# Designing a minibinder for a Terrabacter STAS domain

The target was a STAS domain-containing protein from Terrabacter.

Target sequence: MDAHISRGDGVVTVSLAGEIDTYTASEVRQTFDTLSVRADDEVVVDLGEVTFLDSTGIGAILSLHRRVTAAGGRLQLNCSGITLQLMRLMGIDQVIDVVPIAR

Starting minibinder: SLSPRAQRVAEELTRIMEQYVRENPNIDRMLGEPEFIEEGDILFARFTLLTKKGVRTLRFTVPLPPEN

In silico complex, binder last:
């Protein structure tokens, strides 16, 4: 699992790649823990290069959503392929802004 | 046995997993049948995959839609 973080213009983008599951979830949580989120920040988690995501990874994302919301920011998930199908099946799009992207 | 709503979710999740196996060159095949347990409004699922790095278990906890 690979992660890249960038910040500019009130937007924090976390780009993740590879498989996010039981084996990698702690690494994903550690990446999320490094984020400094301020009020009115837009946090974008880009899952376009993520090839798979299970409930452990979704739990990490839900934990991030709670932290971002508590700080006064907003979280968006960019999803495609398998990850988009899983987010819709699990109802995550009803809780977090899920934006389909091309891949 | 699964309720009708749990059966529908299990079938959709299985189709998604079959697509994952088909599209991922690092996965050889699914091992055995997926396991499903329905508890209240939640479906627990476990899929076992043979991958190039060994056997991998994927677990899902899926909320079920309301019954009609």

All structures were computed, and each change in binding reflects a prediction model's assessment of the interface rather than a measurement.

## Helix 1 and strand 4

The first variant applied Q19W, R56V and T61F to the starting design, the initial template. In the binder's helix 1, Q19 had touched target I82 and hydrogen-bonded to Q85. On strand 4, R56 had formed salt bridges with target E19 and D21, and T61 a backbone hydrogen bond to target S55. The variant was far less likely to bind, by the model, and had no reliable placement. Lost charge pairing or added bulk could have been responsible.

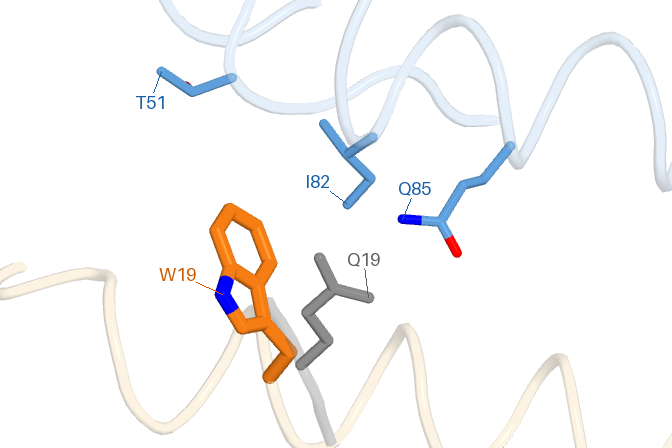
Q19W beside target T51, I82 and Q85, with the old side chain gray, the new one orange and target residues blue. These views use one predicted model apiece and draw its polar contacts as dashes; the text follows the consensus of the predictions, so the two can differ.

M17F and R56K replaced a helix methionine resting on target F52 and the same arginine. The pair was predicted to diminish binding. K56 kept both salt bridges and touched target Y23, but F17 only grazed F52, and binder F60 left target L86. The rigid ring may have fitted less well than methionine.

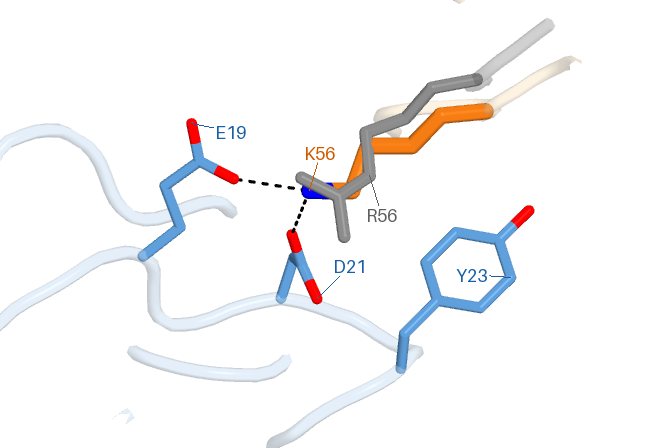
R56K near target E19, D21 and Y23.

On strand 4, R59L changed a residue that brushed target D54 and S55, while P63R changed one lying against target M90. The model predicted a destabilized complex. Although L59 paired its backbone with S55, R63 found no lasting partner, suggesting that a charged chain substituted poorly for proline's nonpolar ring.

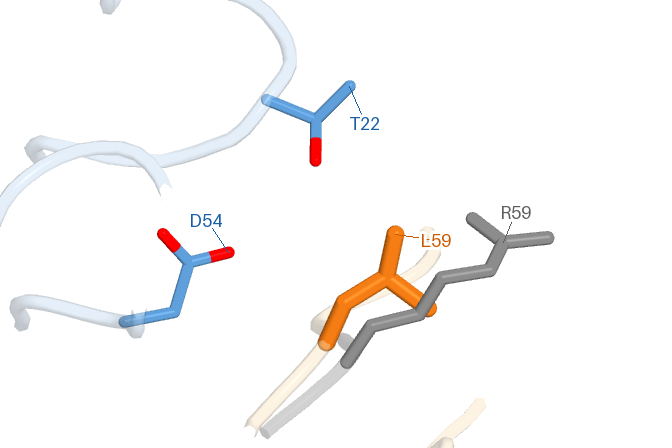
R59L near target T22 and D54.

E12N, R56K and P63S altered the contacts with target L89, the acidic pair E19 and D21, and M90, respectively. Predicted binding fell sharply, leaving the binder's position uncertain. Asparagine and serine offer less nonpolar surface, which may have loosened the hold on L89 and M90.

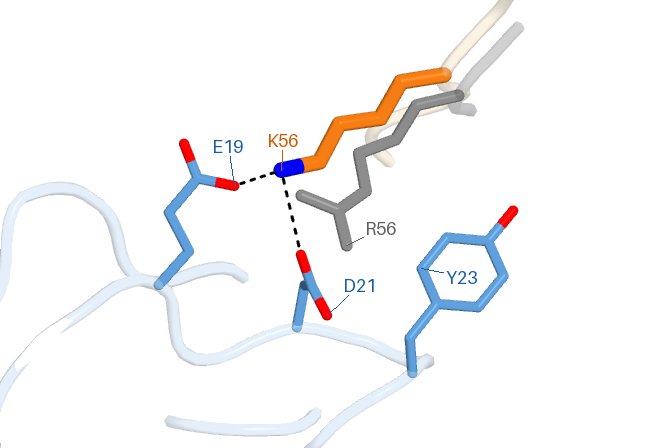
R56K with target E19, D21 and Y23.

## Around target F52, L86 and L89

M17K and Y20M changed two helix residues that touched target F52, with Y20 also hydrogen-bonding to target E19. Together they were predicted to boost binding, and this variant became the template. M20 lay against target F52 and I82, whereas K17 skimmed target L53. Binder I27 reached F52 as F60 left it, and binder K53 replaced R56 as the partner of target E19. Flexible methionine may have let the hydrophobic surfaces settle together, although neither edit was tested alone.

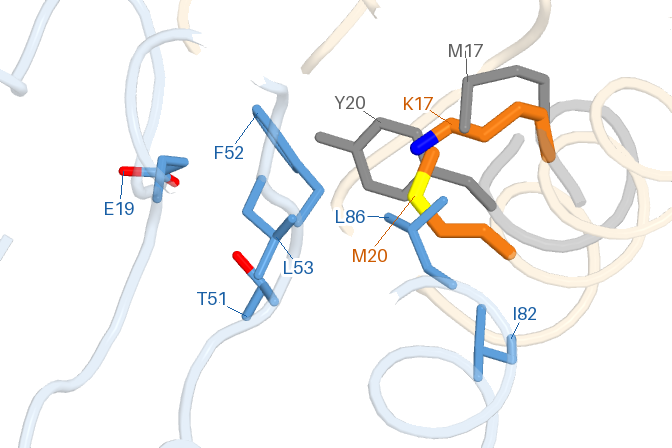
Y20M and M17K near target E19, F52, L53, I82 and L86.

The next variant combined E12R, V55Y and F60L. E12 had rested on target L89, V55 had grazed target Y23, and F60 had spanned target L53, D54, L86 and M90. The complex was predicted to be greatly destabilized. R12 and Y55 retained their predecessors' contacts, but L60 held only M90, and binder K53 lost its salt bridge. Leucine was probably too small to replace the ring.

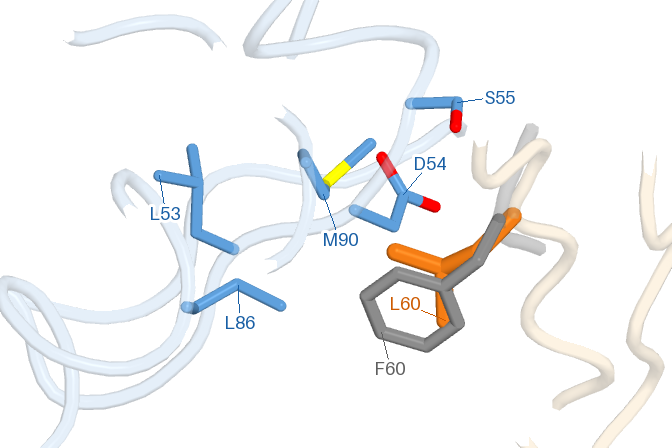
F60L among target L53, D54, S55, L86 and M90.

Within helix 1, L13F enlarged a residue touching target L89, and I16L reshaped one contacting target Q85, L86 and L89. By the model, binding became much less likely, with no dependable arrangement of the chains. Both edits preserved hydrophobicity, so shape may have mattered here.

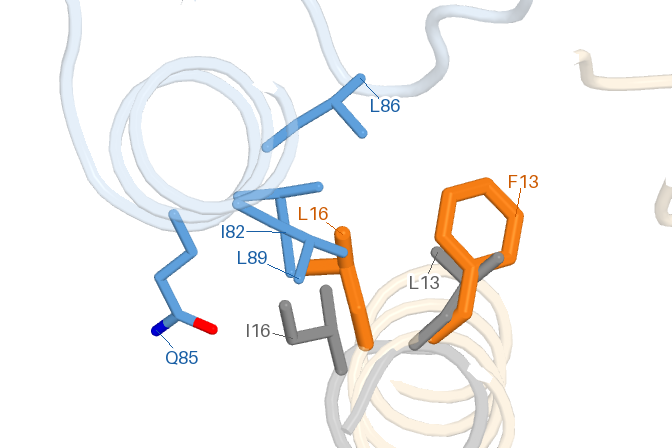
I16L and L13F facing target I82, Q85, L86 and L89.

N24Y and V55I enlarged a loop residue at the edge of target T51 and F52 and a strand residue at the edge of target Y23. They were predicted to diminish binding severely, and the model could not place the binder with confidence. The slight original contacts did not explain this, though tyrosine may have crowded the loop.

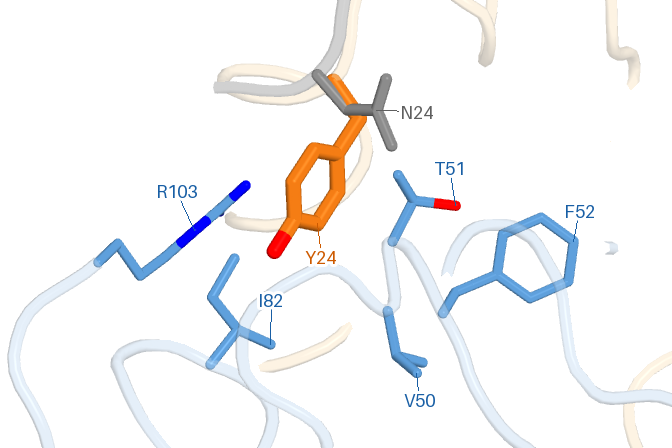
N24Y near target T51, F52 and I82.

E12V and L58V shortened the helix residue on target L89 and a strand residue on target D21, F52 and D54. This variant was much less likely to bind, according to the model. Both valines kept those contacts except D21, while binder K53, R59 and V62 lost interactions elsewhere and K17 and N26 gained some. No single cause stood out.

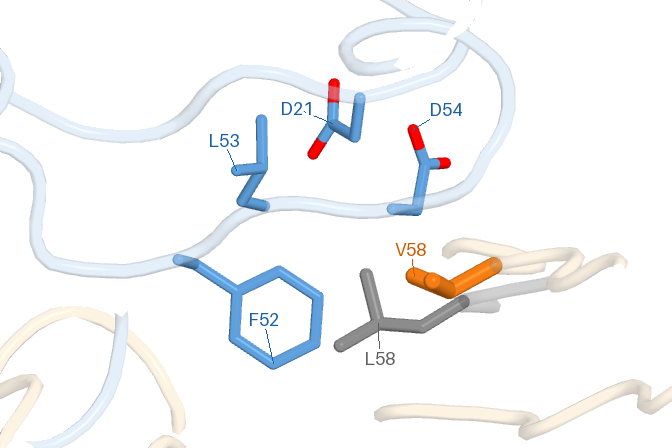
L58V beside target D21, F52, L53 and D54.

V9L extended a helix residue that only just reached target L89, and F60R replaced the ring spanning target L53, D54, L86 and M90. A large destabilization was predicted, and no trustworthy complex emerged. Burying a charge beside L86 and M90 would plausibly have been costly.

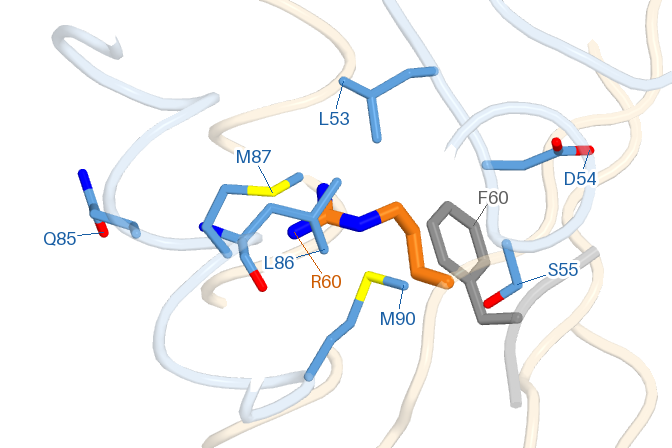
F60R laid onto the template's pose, near target L53, D54, L86 and M90.

## The interface rim and the strand pairing

E23L changed a helix residue in marginal contact with target I82, while R56E reversed the charge of one lying on target Y23. Predicted binding dropped steeply, and the placement was unresolved. Glutamate may have been repelled by nearby target D21.

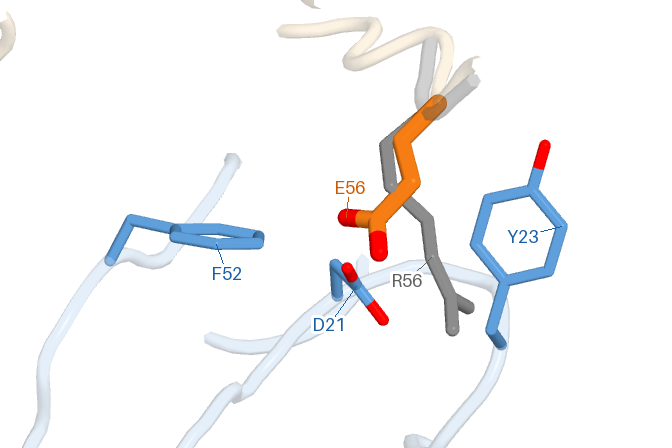
R56E laid onto the template's pose, near target D21, Y23 and F52.

K53R changed the loop lysine paired with target E19, and R59H the residue whose backbone bonded to target D54 and S55. The variant was about as likely to bind, by the model, so the template stayed. All these interactions survived, presumably because arginine kept the charge and backbone bonds depend little on the side chain.

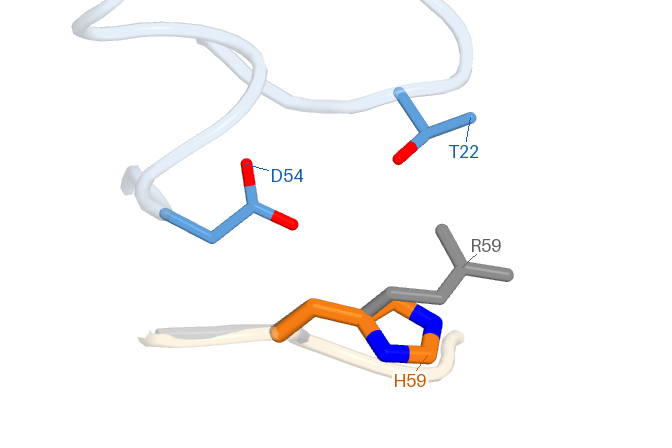
R59H near target T22 and D54.

E23Q neutralized the glutamate bordering target I82, and I27M replaced a loop residue resting on target F52. The model predicted greatly diminished binding and gave no secure pose. Isoleucine's branched shape may have braced the loop against F52.

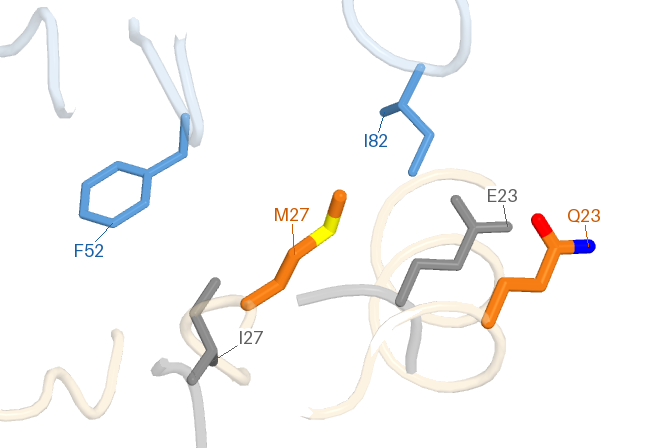
I27M and E23Q laid onto the template's pose, near target F52 and I82.

Q19I and E23L made two helix residues hydrophobic, the first touching target I82 and the second scarcely reaching it. Binding was predicted to be far weaker, again without a reliable placement. The contacts offered no explanation, but these partly peripheral positions may have preferred polar side chains.

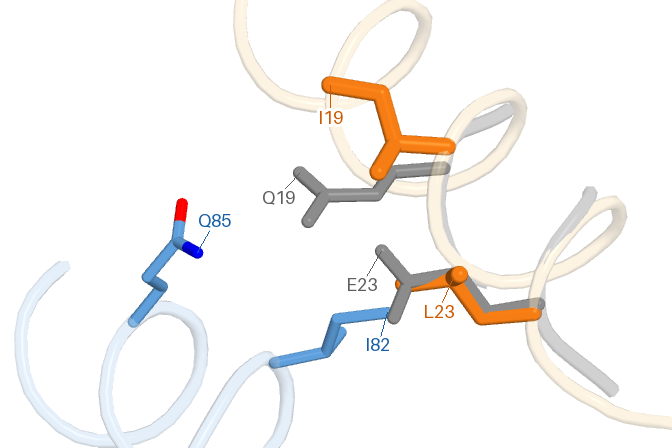
Q19I and E23L laid onto the template's pose, near target I82 and Q85.

R56K shortened the residue on target Y23, while F60Y added a hydroxyl to the ring over target L53, D54, L86 and M90. These edits were predicted to destabilize the complex. K56 gained a salt bridge to target D21, and Y60 hydrogen-bonded to the L53 backbone but lost M90. Binder K53, R59 and V62 also lost contacts, so the new polar bonds may have come at the expense of the overall fit.

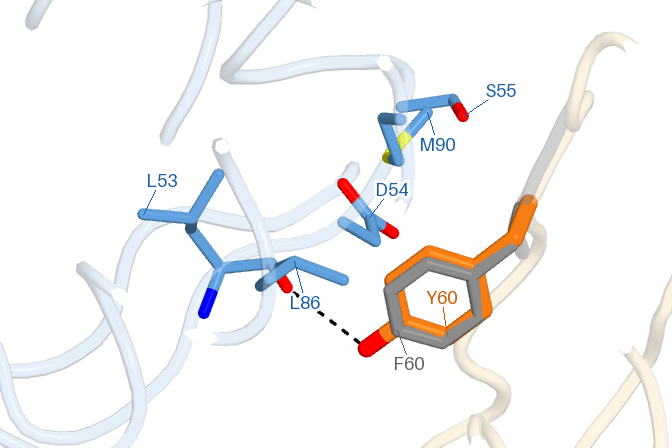
F60Y among target L53, D54, S55, L86 and M90.

## Strand 4 and the loop after helix 1

L58S removed a leucine contacting target D21, F52 and D54, and R59H replaced its neighbor, backbone-bonded to target D54 and S55. By the model, this variant was more likely to bind, and it became the template. S58 touched only F52, and H59 kept only the S55 pairing. Binder K17 reached target F52, M20 reached target L86, and N24 bonded to target E19 as K53 let go. R59H had appeared in a neutral variant, hinting that serine allowed closer seating, although valine at 58 had shown that shortening was no guarantee.

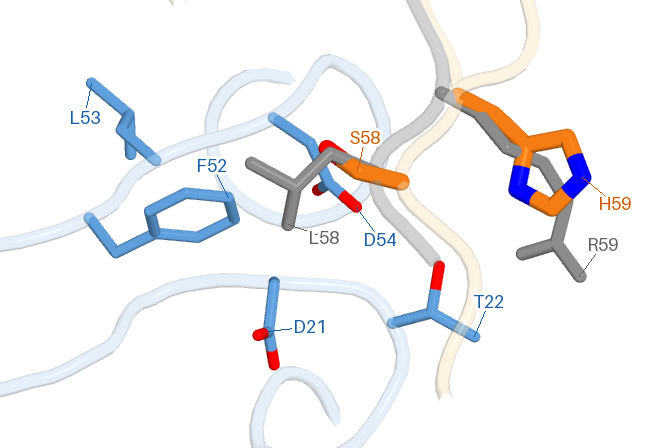
R59H and L58S near target D21, T22, F52, L53 and D54.

K17V, N26R and T61I were made together. K17 had touched target F52 and bonded to the L53 backbone, loop residue N26 had grazed target E19, and T61 had made a backbone bond to target S55. The combination was predicted to boost binding greatly and was carried forward. R26 formed a salt bridge with E19, I61 kept the S55 bond, and V17 only brushed F52. Binder N24 settled against target E19 and T51, and S58 against D54, while F60 left M90. The salt bridge and isoleucine's preference for strands may both have helped, but their effects were not separated.

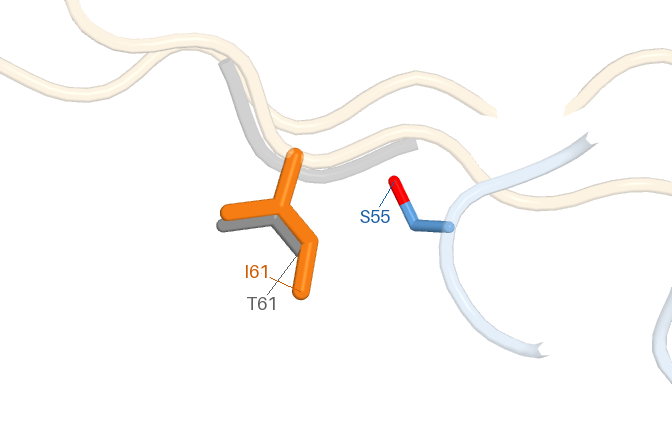
T61I beside target S55.

## What the target wants from a binder

That last variant was the best overall, with a confidently modelled interface and far stronger predicted binding than the start. It differed by M17V, Y20M, N26R, L58S, R59H and T61I.

Final sequence: SLSPRAQRVAEELTRIVEQMVRENPRIDRMLGEPEFIEEGDILFARFTLLTKKGVRTSHFIVPLPPEN

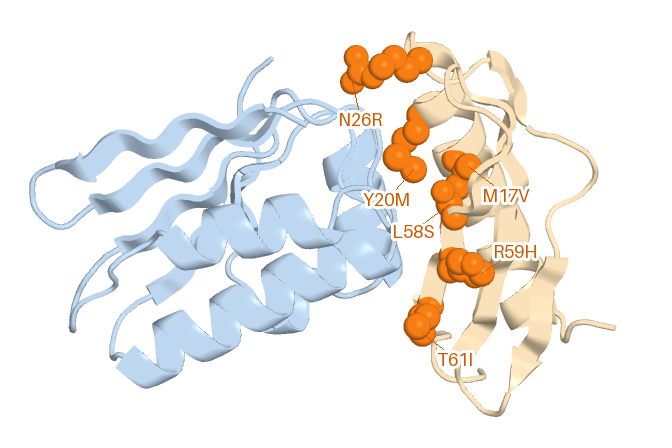
The final complex, with the target pale blue, the binder pale orange and side chains differing from the start as orange spheres.

Because edits came in groups, the preferences of individual positions remain inferences. The predictions favor hydrophobic cover for target F52, I82, L86, L89 and M90. Binder L13, I16 and flexible M20 supplied it from the helix, supported by the nonpolar portions of E12 and Q19, while I27, L49, F60, V62 and P63 completed it. They also favor backbone hydrogen bonds from binder positions 59 and 61 to target S55, a small serine at 58, and arginine at 56 against target Y23. Target E19 appears best served by a positive partner such as binder R26, alongside a compact hydrogen-bonding N24.

The predictions argue against replacing binder E12, F60 or P63, reshaping L13, I16 or I27, making positions 19 and 23 hydrophobic, or placing an acid at 56, near the target's own acidic residues.